# Recognition of a bAvd-like domain by a helical minibinder

The surface covered on the target, a bAvd-like domain-containing protein from the Patescibacteria group, was largely helical, with aromatic and aliphatic side chains lying beside charged ones. An 85-residue minibinder laid two helices across it.

Target sequence: MSIHTHTPIVEFGPDIPIFTKLYALYSAIAETLPSFPKTQRYSLGERLERIMLDILELLFFVPLSPNKLETLQAMSVKVDLLKVLLRLAKDTQSISEGRYLNLQEMLQEIGKMLGGWIRATKQTEKT

Starting binder: GEEEEKKAIKRQYAKLWMKLVDVQGDHTKKRLKKAGDEEAEKIKQIFLSNARRLAAAAVKMGEDDAYEFHRRLKKVQADVIAEAQ

The two are predicted to dock like this:
Amino acid sequence: MSIHTHTPIVEFGPDIPIFTKLYALYSAIAETLPSFPKTQRYSLGERLERIMLDILELLFFVPLSPNKLETLQAMSVKVDLLKVLLRLAKDTQSISEGRYLNLQEMLQEIGKMLGGWIRATKQTEKT
Amino acid sequence: GEEEEKKAIKRQYAKLWMKLVDVQGDHTKKRLKKAGDEEAEKIKQIFLSNARRLAAAAVKMGEDDAYEFHRRLKKVQADVIAEAQ
């Protein structure tokens, strides 16, 4: 059987580049939450963590999705929301400017990867 | 062929989801160690809400993987509840 050289439809596990960056971002956000003021920790902070889980759930669904482009675009919407909420966290002084810049850099890398994936998926689906 | 590939993808999905359960539990327990009683209850409830969402993911798993996932989730939930007390 020659499937030992078979390329999987979608790569999974810790070796998926976008998963690696999302996992690092999730951990960085989770490590930052105790520094939030209590009034923001369980509202804005909880929302940030929940959006990260939403994105990861969508990522894991992509290879099983009947409409991969739609799933990727849903991820993109969540990434954009996360950018806005991270800025809100900085503006309300829940995180320092330095922490914000670090988290935003991680998120920009994820956005670039996701944008490329969306573009490639559109090319594959063209007639 | 394609059914075997979909089963392998579902297997990897289950493994990643189990890792997320462990990570979420670890972060929650760290927060609980520094929390007072009122804050601990909030942290616990947020974890349980997120855990309910993770539990829903089991419908996308194979039967054996779903069983192992629920077993792992229950263990993590019990650890968090004990830490919050």

The binder's first helix ran from target Phe12, Phe60 and Leu64, past Tyr23, to Ala30 and Glu49. Its second ran from target Tyr42, across Asp54 and Glu57, to Phe61. All structures and binding effects described here were computed, not measured. Each candidate was compared with the working design, the best sequence up to that point.

## E5V+L16M+R31L+I43T

This candidate brought a loss of predicted affinity. Binder Leu16 had rested among target Phe12, Phe19 and Phe60, Arg31 had paired with target Glu49, and Ile43 had touched target Tyr42, while Glu5 made little contact. The candidate could not be placed reliably, which left the cause unresolved, and it was discarded.

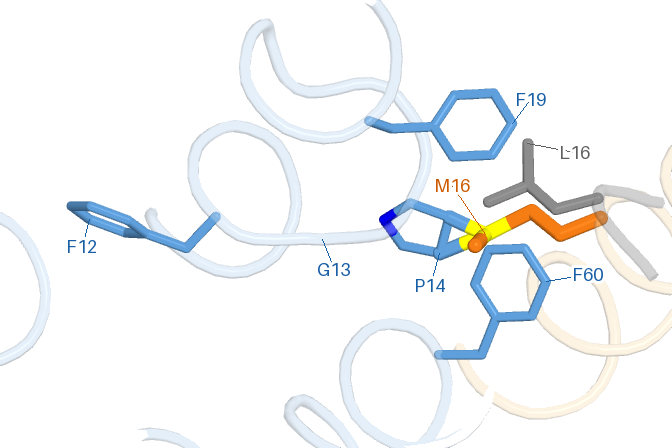
L16M near target Phe12, Phe19 and Phe60, with the old side chain gray, the new one orange and target residues blue. In every panel, a dashed line is a polar contact in that particular model; the text counts only contacts that most of the models share.

## L16F+H27L

With these replacements, modelled affinity held steady. Binder Phe16 kept target Phe19 but traded its other partners for Tyr23 and Leu56, while binder Leu20 and Val23 lost contacts in that same area. The ring may simply have taken over from its neighbors. Binder Leu27 only grazed target Ala30, and neither replacement was kept.

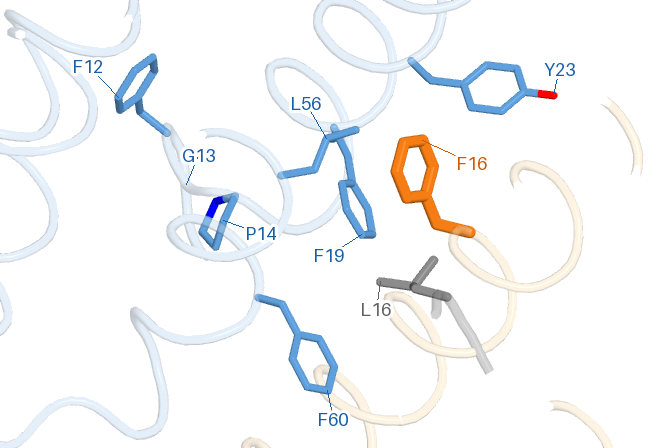
L16F with target Phe19, Tyr23 and Leu56.

## Y13T+I46Y

This pair was predicted to bind on a par with the working design. Binder Thr13 still touched target Phe60, and Tyr46 left target Tyr42 to hydrogen-bond with Glu49. Lost packing at binder Trp17 and Lys60 may have offset that bond, and the starting sequence stayed.

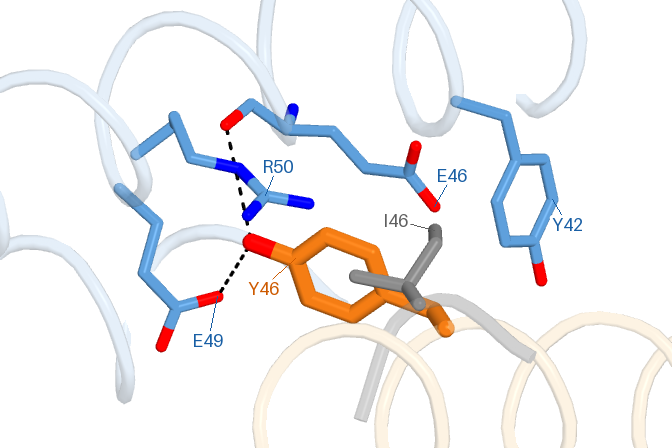
I46Y with target Tyr42, Glu46 and Glu49.

## Y13F+A57L

For computed binding, these replacements were beneficial. Binder Tyr13 had met only target Phe60, whereas Phe13 also reached Phe12, Ile16, Leu59 and Pro63, a nonpolar cluster that plausibly suited a ring without a hydroxyl. On the second helix, Leu57 reached target Glu57, where alanine had made no lasting contact. Either could have helped, and both were carried forward.

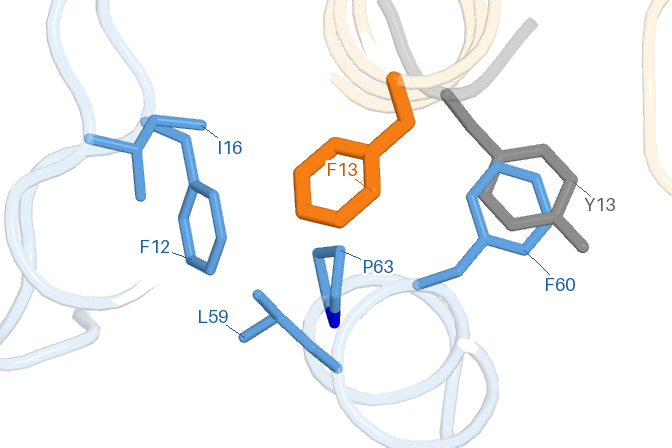
Y13F with target Phe12, Ile16, Leu59, Phe60 and Pro63.

## V23S

This replacement gave a gain in predicted affinity. Binder Ser23 preserved valine's contact with target Tyr23 and added a hydrogen bond to it, while binder Gln24 settled against target Tyr26. A small polar side chain apparently fitted well beside these tyrosines, and Ser23 entered the working design.

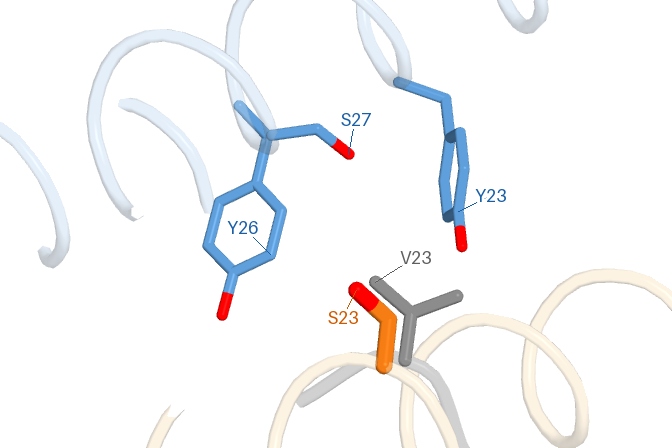
V23S with target Tyr23, Tyr26 and Ser27.

## F13M+E39Y+L54M+K60R

Once the binder was modified this way, its expected affinity fell. Met13 lacked the ring's contacts with target Ile16 and Pro63, and Tyr39 gave up the salt bridge to target Arg41 and the hydrogen bond to Tyr42. Those losses may have outweighed Arg60's new reach to target Leu64. Binder position 54 remained off the interface, and the set was dropped.

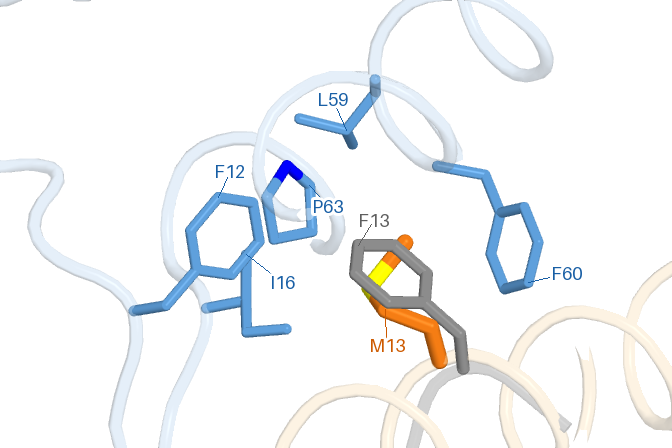
F13M with target Phe12, Ile16, Phe60 and Pro63.

## K19A+L20F+Q24H+R31Y

This candidate was predicted to bind far more loosely. The original first-helix residues had covered target Tyr23, Tyr26 and Leu56, with Arg31 engaging target Ala30, Leu33 and Glu49. No dependable arrangement of the complex emerged, so no single replacement could be blamed, and none was retained.

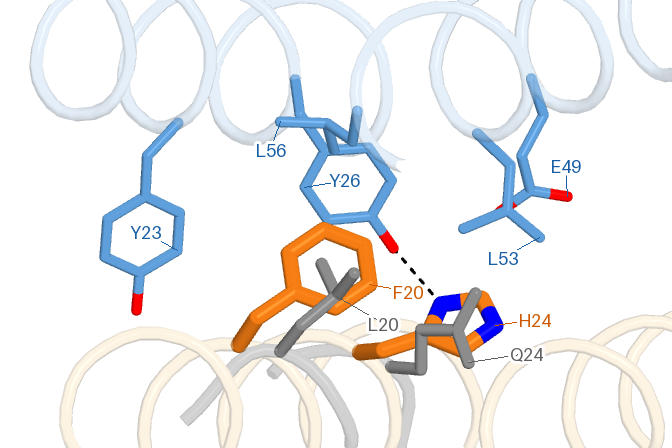
L20F+Q24H with target Tyr23, Tyr26 and Leu56.

## R31K

For modelled binding, this exchange was very harmful. Binder Lys31 kept the salt bridge to target Glu49 but lost arginine's hydrogen bond to the Ala30 backbone and its contact with Leu33. Charge alone evidently did not substitute for the branched guanidinium group, which can serve several partners at once. Arg31 stayed.

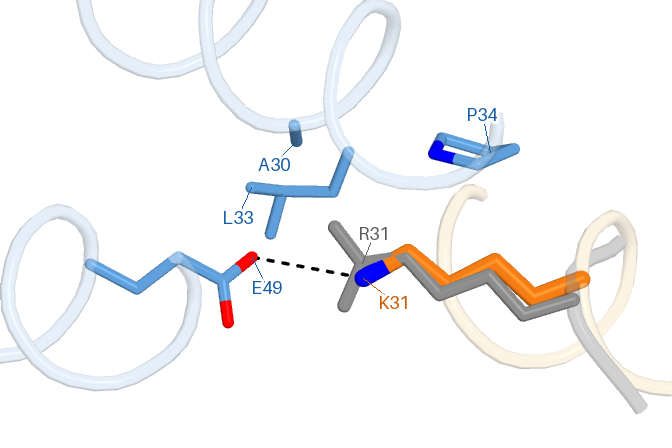
R31K with target Ala30, Leu33 and Glu49.

## R31L

Leucine produced a large loss of predicted affinity. Binder Leu31 leaned on target Pro34 but made none of arginine's contacts. That nonpolar touch seemingly could not repay the missing salt bridge and hydrogen bond in this setting, and the candidate was set aside.

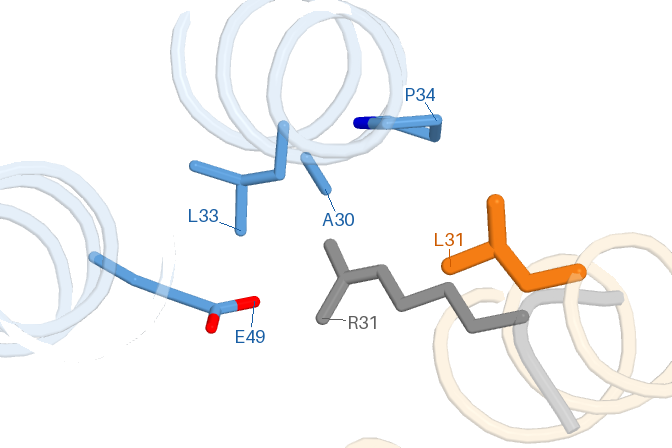
R31L with target Ala30, Pro34 and Glu49.

## Q24L+F47Y

Through this pair, computed affinity rose. Local contacts did not explain why: binder Leu24 only brushed target Tyr26, and position 47 had no lasting target partner before or after. Elsewhere, binder Leu16 and Met61 gained contact with target Phe60, while Phe13 lost part of its cluster. Both replacements were adopted.

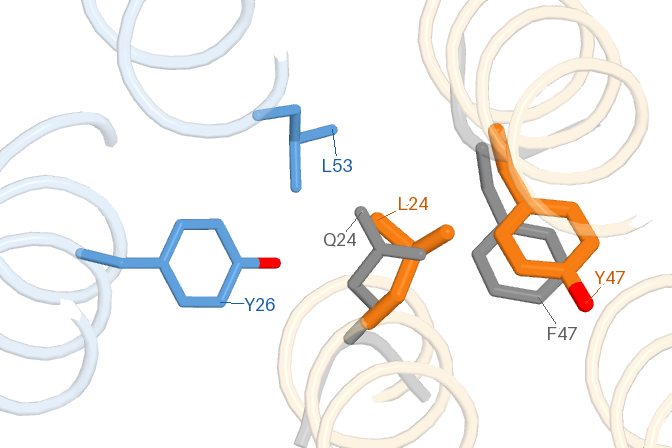
Q24L+F47Y with target Tyr26 and Leu53.

## R11K+K60L+M61F+G62P

This candidate was expected to bind more tightly than the working design. Binder Leu60 lay against both target Phe60 and Phe61, where lysine had met only the latter, plausibly a better match for an aromatic patch. In the adjoining loop, binder Phe61 kept methionine's contact with target Phe60 but not Leu64. Binder positions 11 and 62 remained without stable target contacts, and Ser23 lost its hydrogen bond. All four were carried forward, their contributions unseparated.

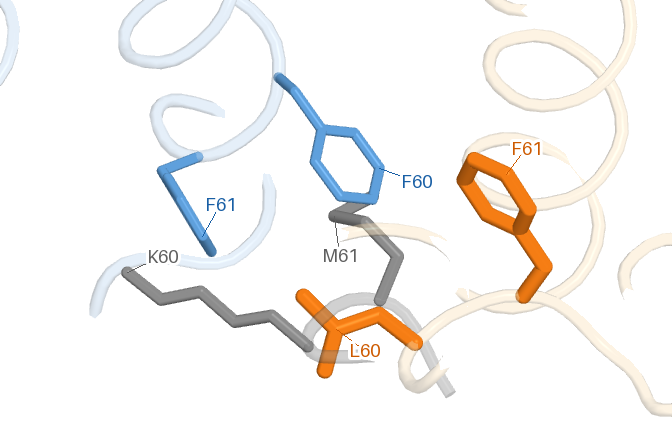
K60L+M61F with target Phe60 and Phe61, the old binder laid onto the new pose.

## S23I

Isoleucine led to a drop in predicted affinity. Binder Ile23 touched target Tyr26 as well as Tyr23, but Arg31 lost its bond to the target Ala30 backbone. Serine was kept, having now outperformed two β-branched residues. Since its own hydrogen bond had already gone, small size may have been its advantage.

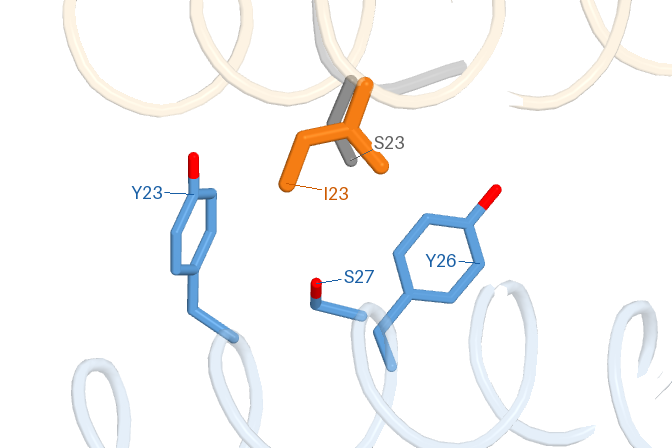
S23I with target Tyr23, Tyr26 and Ser27.

## F13Y

With the hydroxyl restored, modelled affinity fell. Binder Tyr13 hydrogen-bonded to the target Leu59 backbone and traded packing against Phe12 and Leu59 for Ile16 and Pro63, while binder Leu57 parted from target Phe60. The new bond perhaps failed to repay the cost of taking a hydroxyl out of water. Phe13 remained.

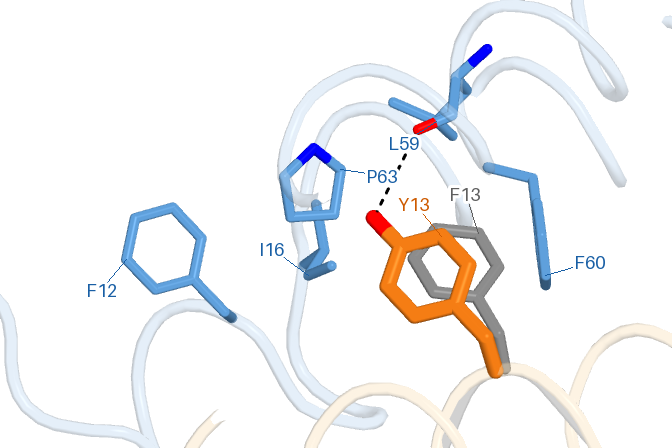
F13Y with target Phe12, Leu59, Phe60 and Pro63.

## Q12F+R53Y

Looser binding was predicted for this pair. Binder Phe12 kept only target Ile16, losing glutamine's other contacts, including a hydrogen bond to the target Gly13 backbone. Binder Tyr53 removed a positive charge close to target Arg50 but turned salt bridges with Asp54 and Glu57 into hydrogen bonds and packing. Either trade might have been costly, and neither was adopted.

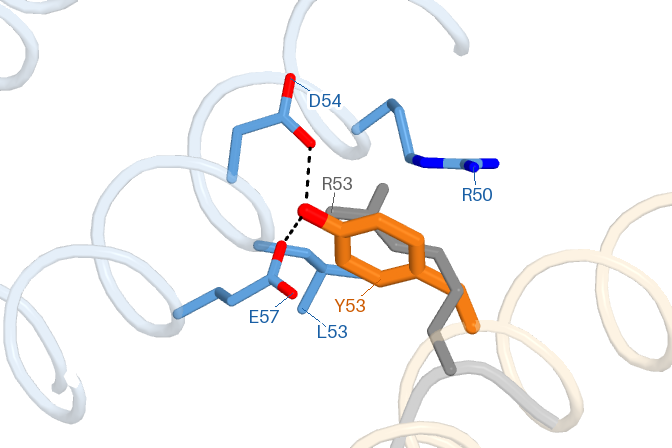
R53Y with target Arg50, Asp54 and Glu57.

## K19L+R31M+E39A+S49N

These replacements were detrimental to computed binding. Binder Met31 touched target Pro34 and Arg41 in place of arginine's partners, and Ala39 surrendered salt bridges to target Lys38 and Arg41 and most contact with Tyr42. Binder Leu19 still met target Tyr23, and position 49 had little contact either way. Lost charge pairing was a plausible cause, and the working design stood.

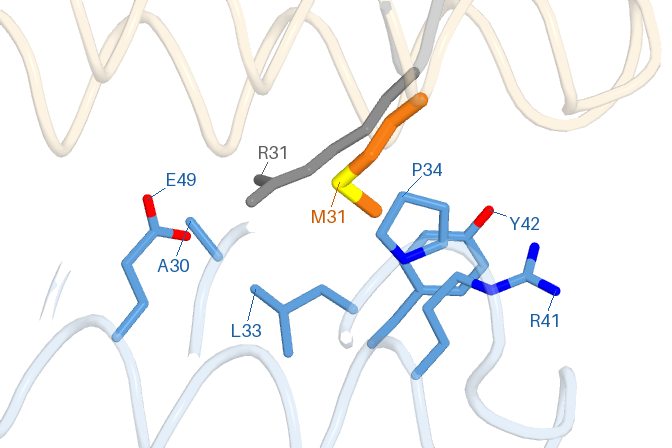
R31M with target Pro34, Arg41 and Glu49.

## L20M+R31P

This combination left predicted affinity about level. Binder Met20 covered target Tyr23, Tyr26 and Leu56 as leucine had, while Pro31 exchanged arginine's contacts for target Pro34. A new hydrogen bond from binder Asn50 to target Glu49 may have compensated, though the contacts did not settle why arginine was dispensable here. The pair was not kept.

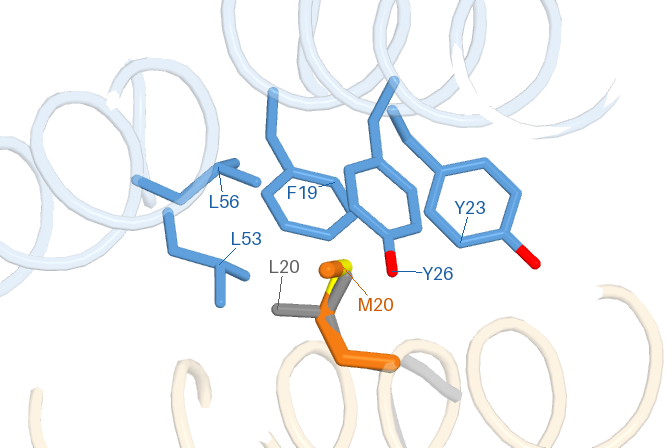
L20M with target Tyr23, Tyr26 and Leu56.

## I9K+L57F

With these replacements, expected affinity declined. Binder Ile9 had nestled against target Phe12 and Pro63, whereas Lys9 only skimmed Glu11 and Phe12. Binder Phe57 retained target Glu57 and Phe60 but lost Phe61. Poorer nonpolar coverage at this end of the interface probably contributed, and the candidate was rejected.

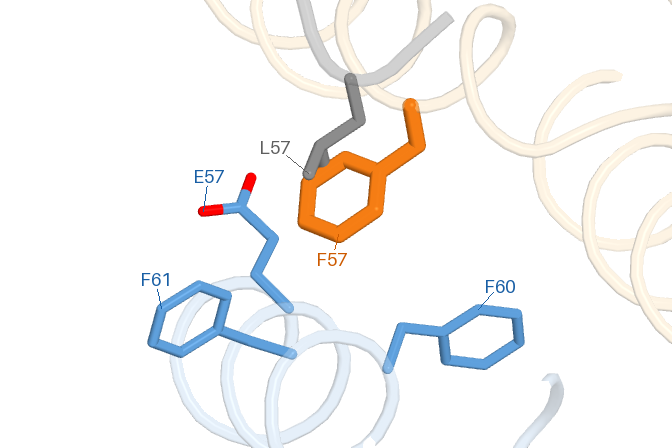
L57F with target Glu57, Phe60 and Phe61.

## The resulting design

The best design carried R11K+Y13F+V23S+Q24L+F47Y+A57L+K60L+M61F+G62P. It was predicted to bind far better than the starting sequence, and its interface was modelled with confidence.

Final binder: GEEEEKKAIKKQFAKLWMKLVDSLGDHTKKRLKKAGDEEAEKIKQIYLSNARRLAALAVLFPEDDAYEFHRRLKKVQADVIAEAQ

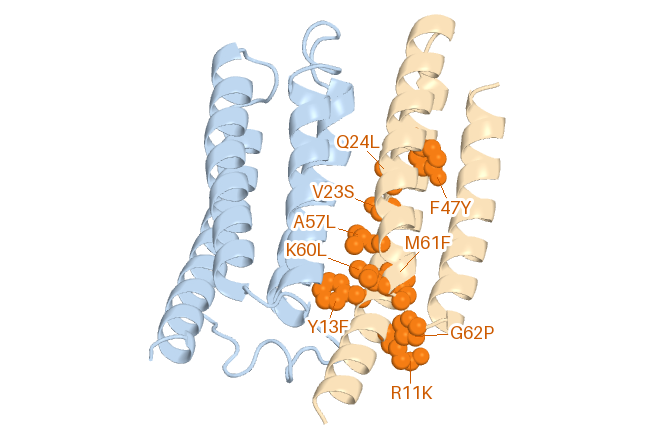
The final complex, with the target pale blue, the binder pale orange and side chains that differ from the start as orange spheres.

## What the target asked of a binder

The predictions favored nonpolar coverage around target Phe12, Phe60 and Phe61, supplied by binder Ile9, Phe13, Leu57, Leu60 and Phe61. Mid-interface, binder Leu16, Trp17 and Leu20 covered target Phe19, Tyr23 and Leu56, with a small serine preferred at binder position 23.

Polar contacts bordered this core. Binder Arg31 linked target Glu49 and the Ala30 backbone, Glu39 paired with target Lys38 and Arg41, Arg53 paired with target Asp54 and Glu57, and Gln12 bonded to the target Gly13 backbone.

Single replacements argued against tyrosine at binder position 13, valine or isoleucine at 23, and especially lysine or leucine at 31, although proline there was tolerated alongside Met20. Replacing binder Ile9, Gln12, Glu39 or Arg53 was also disfavored, but was tested only in combinations, so those cautions were less certain.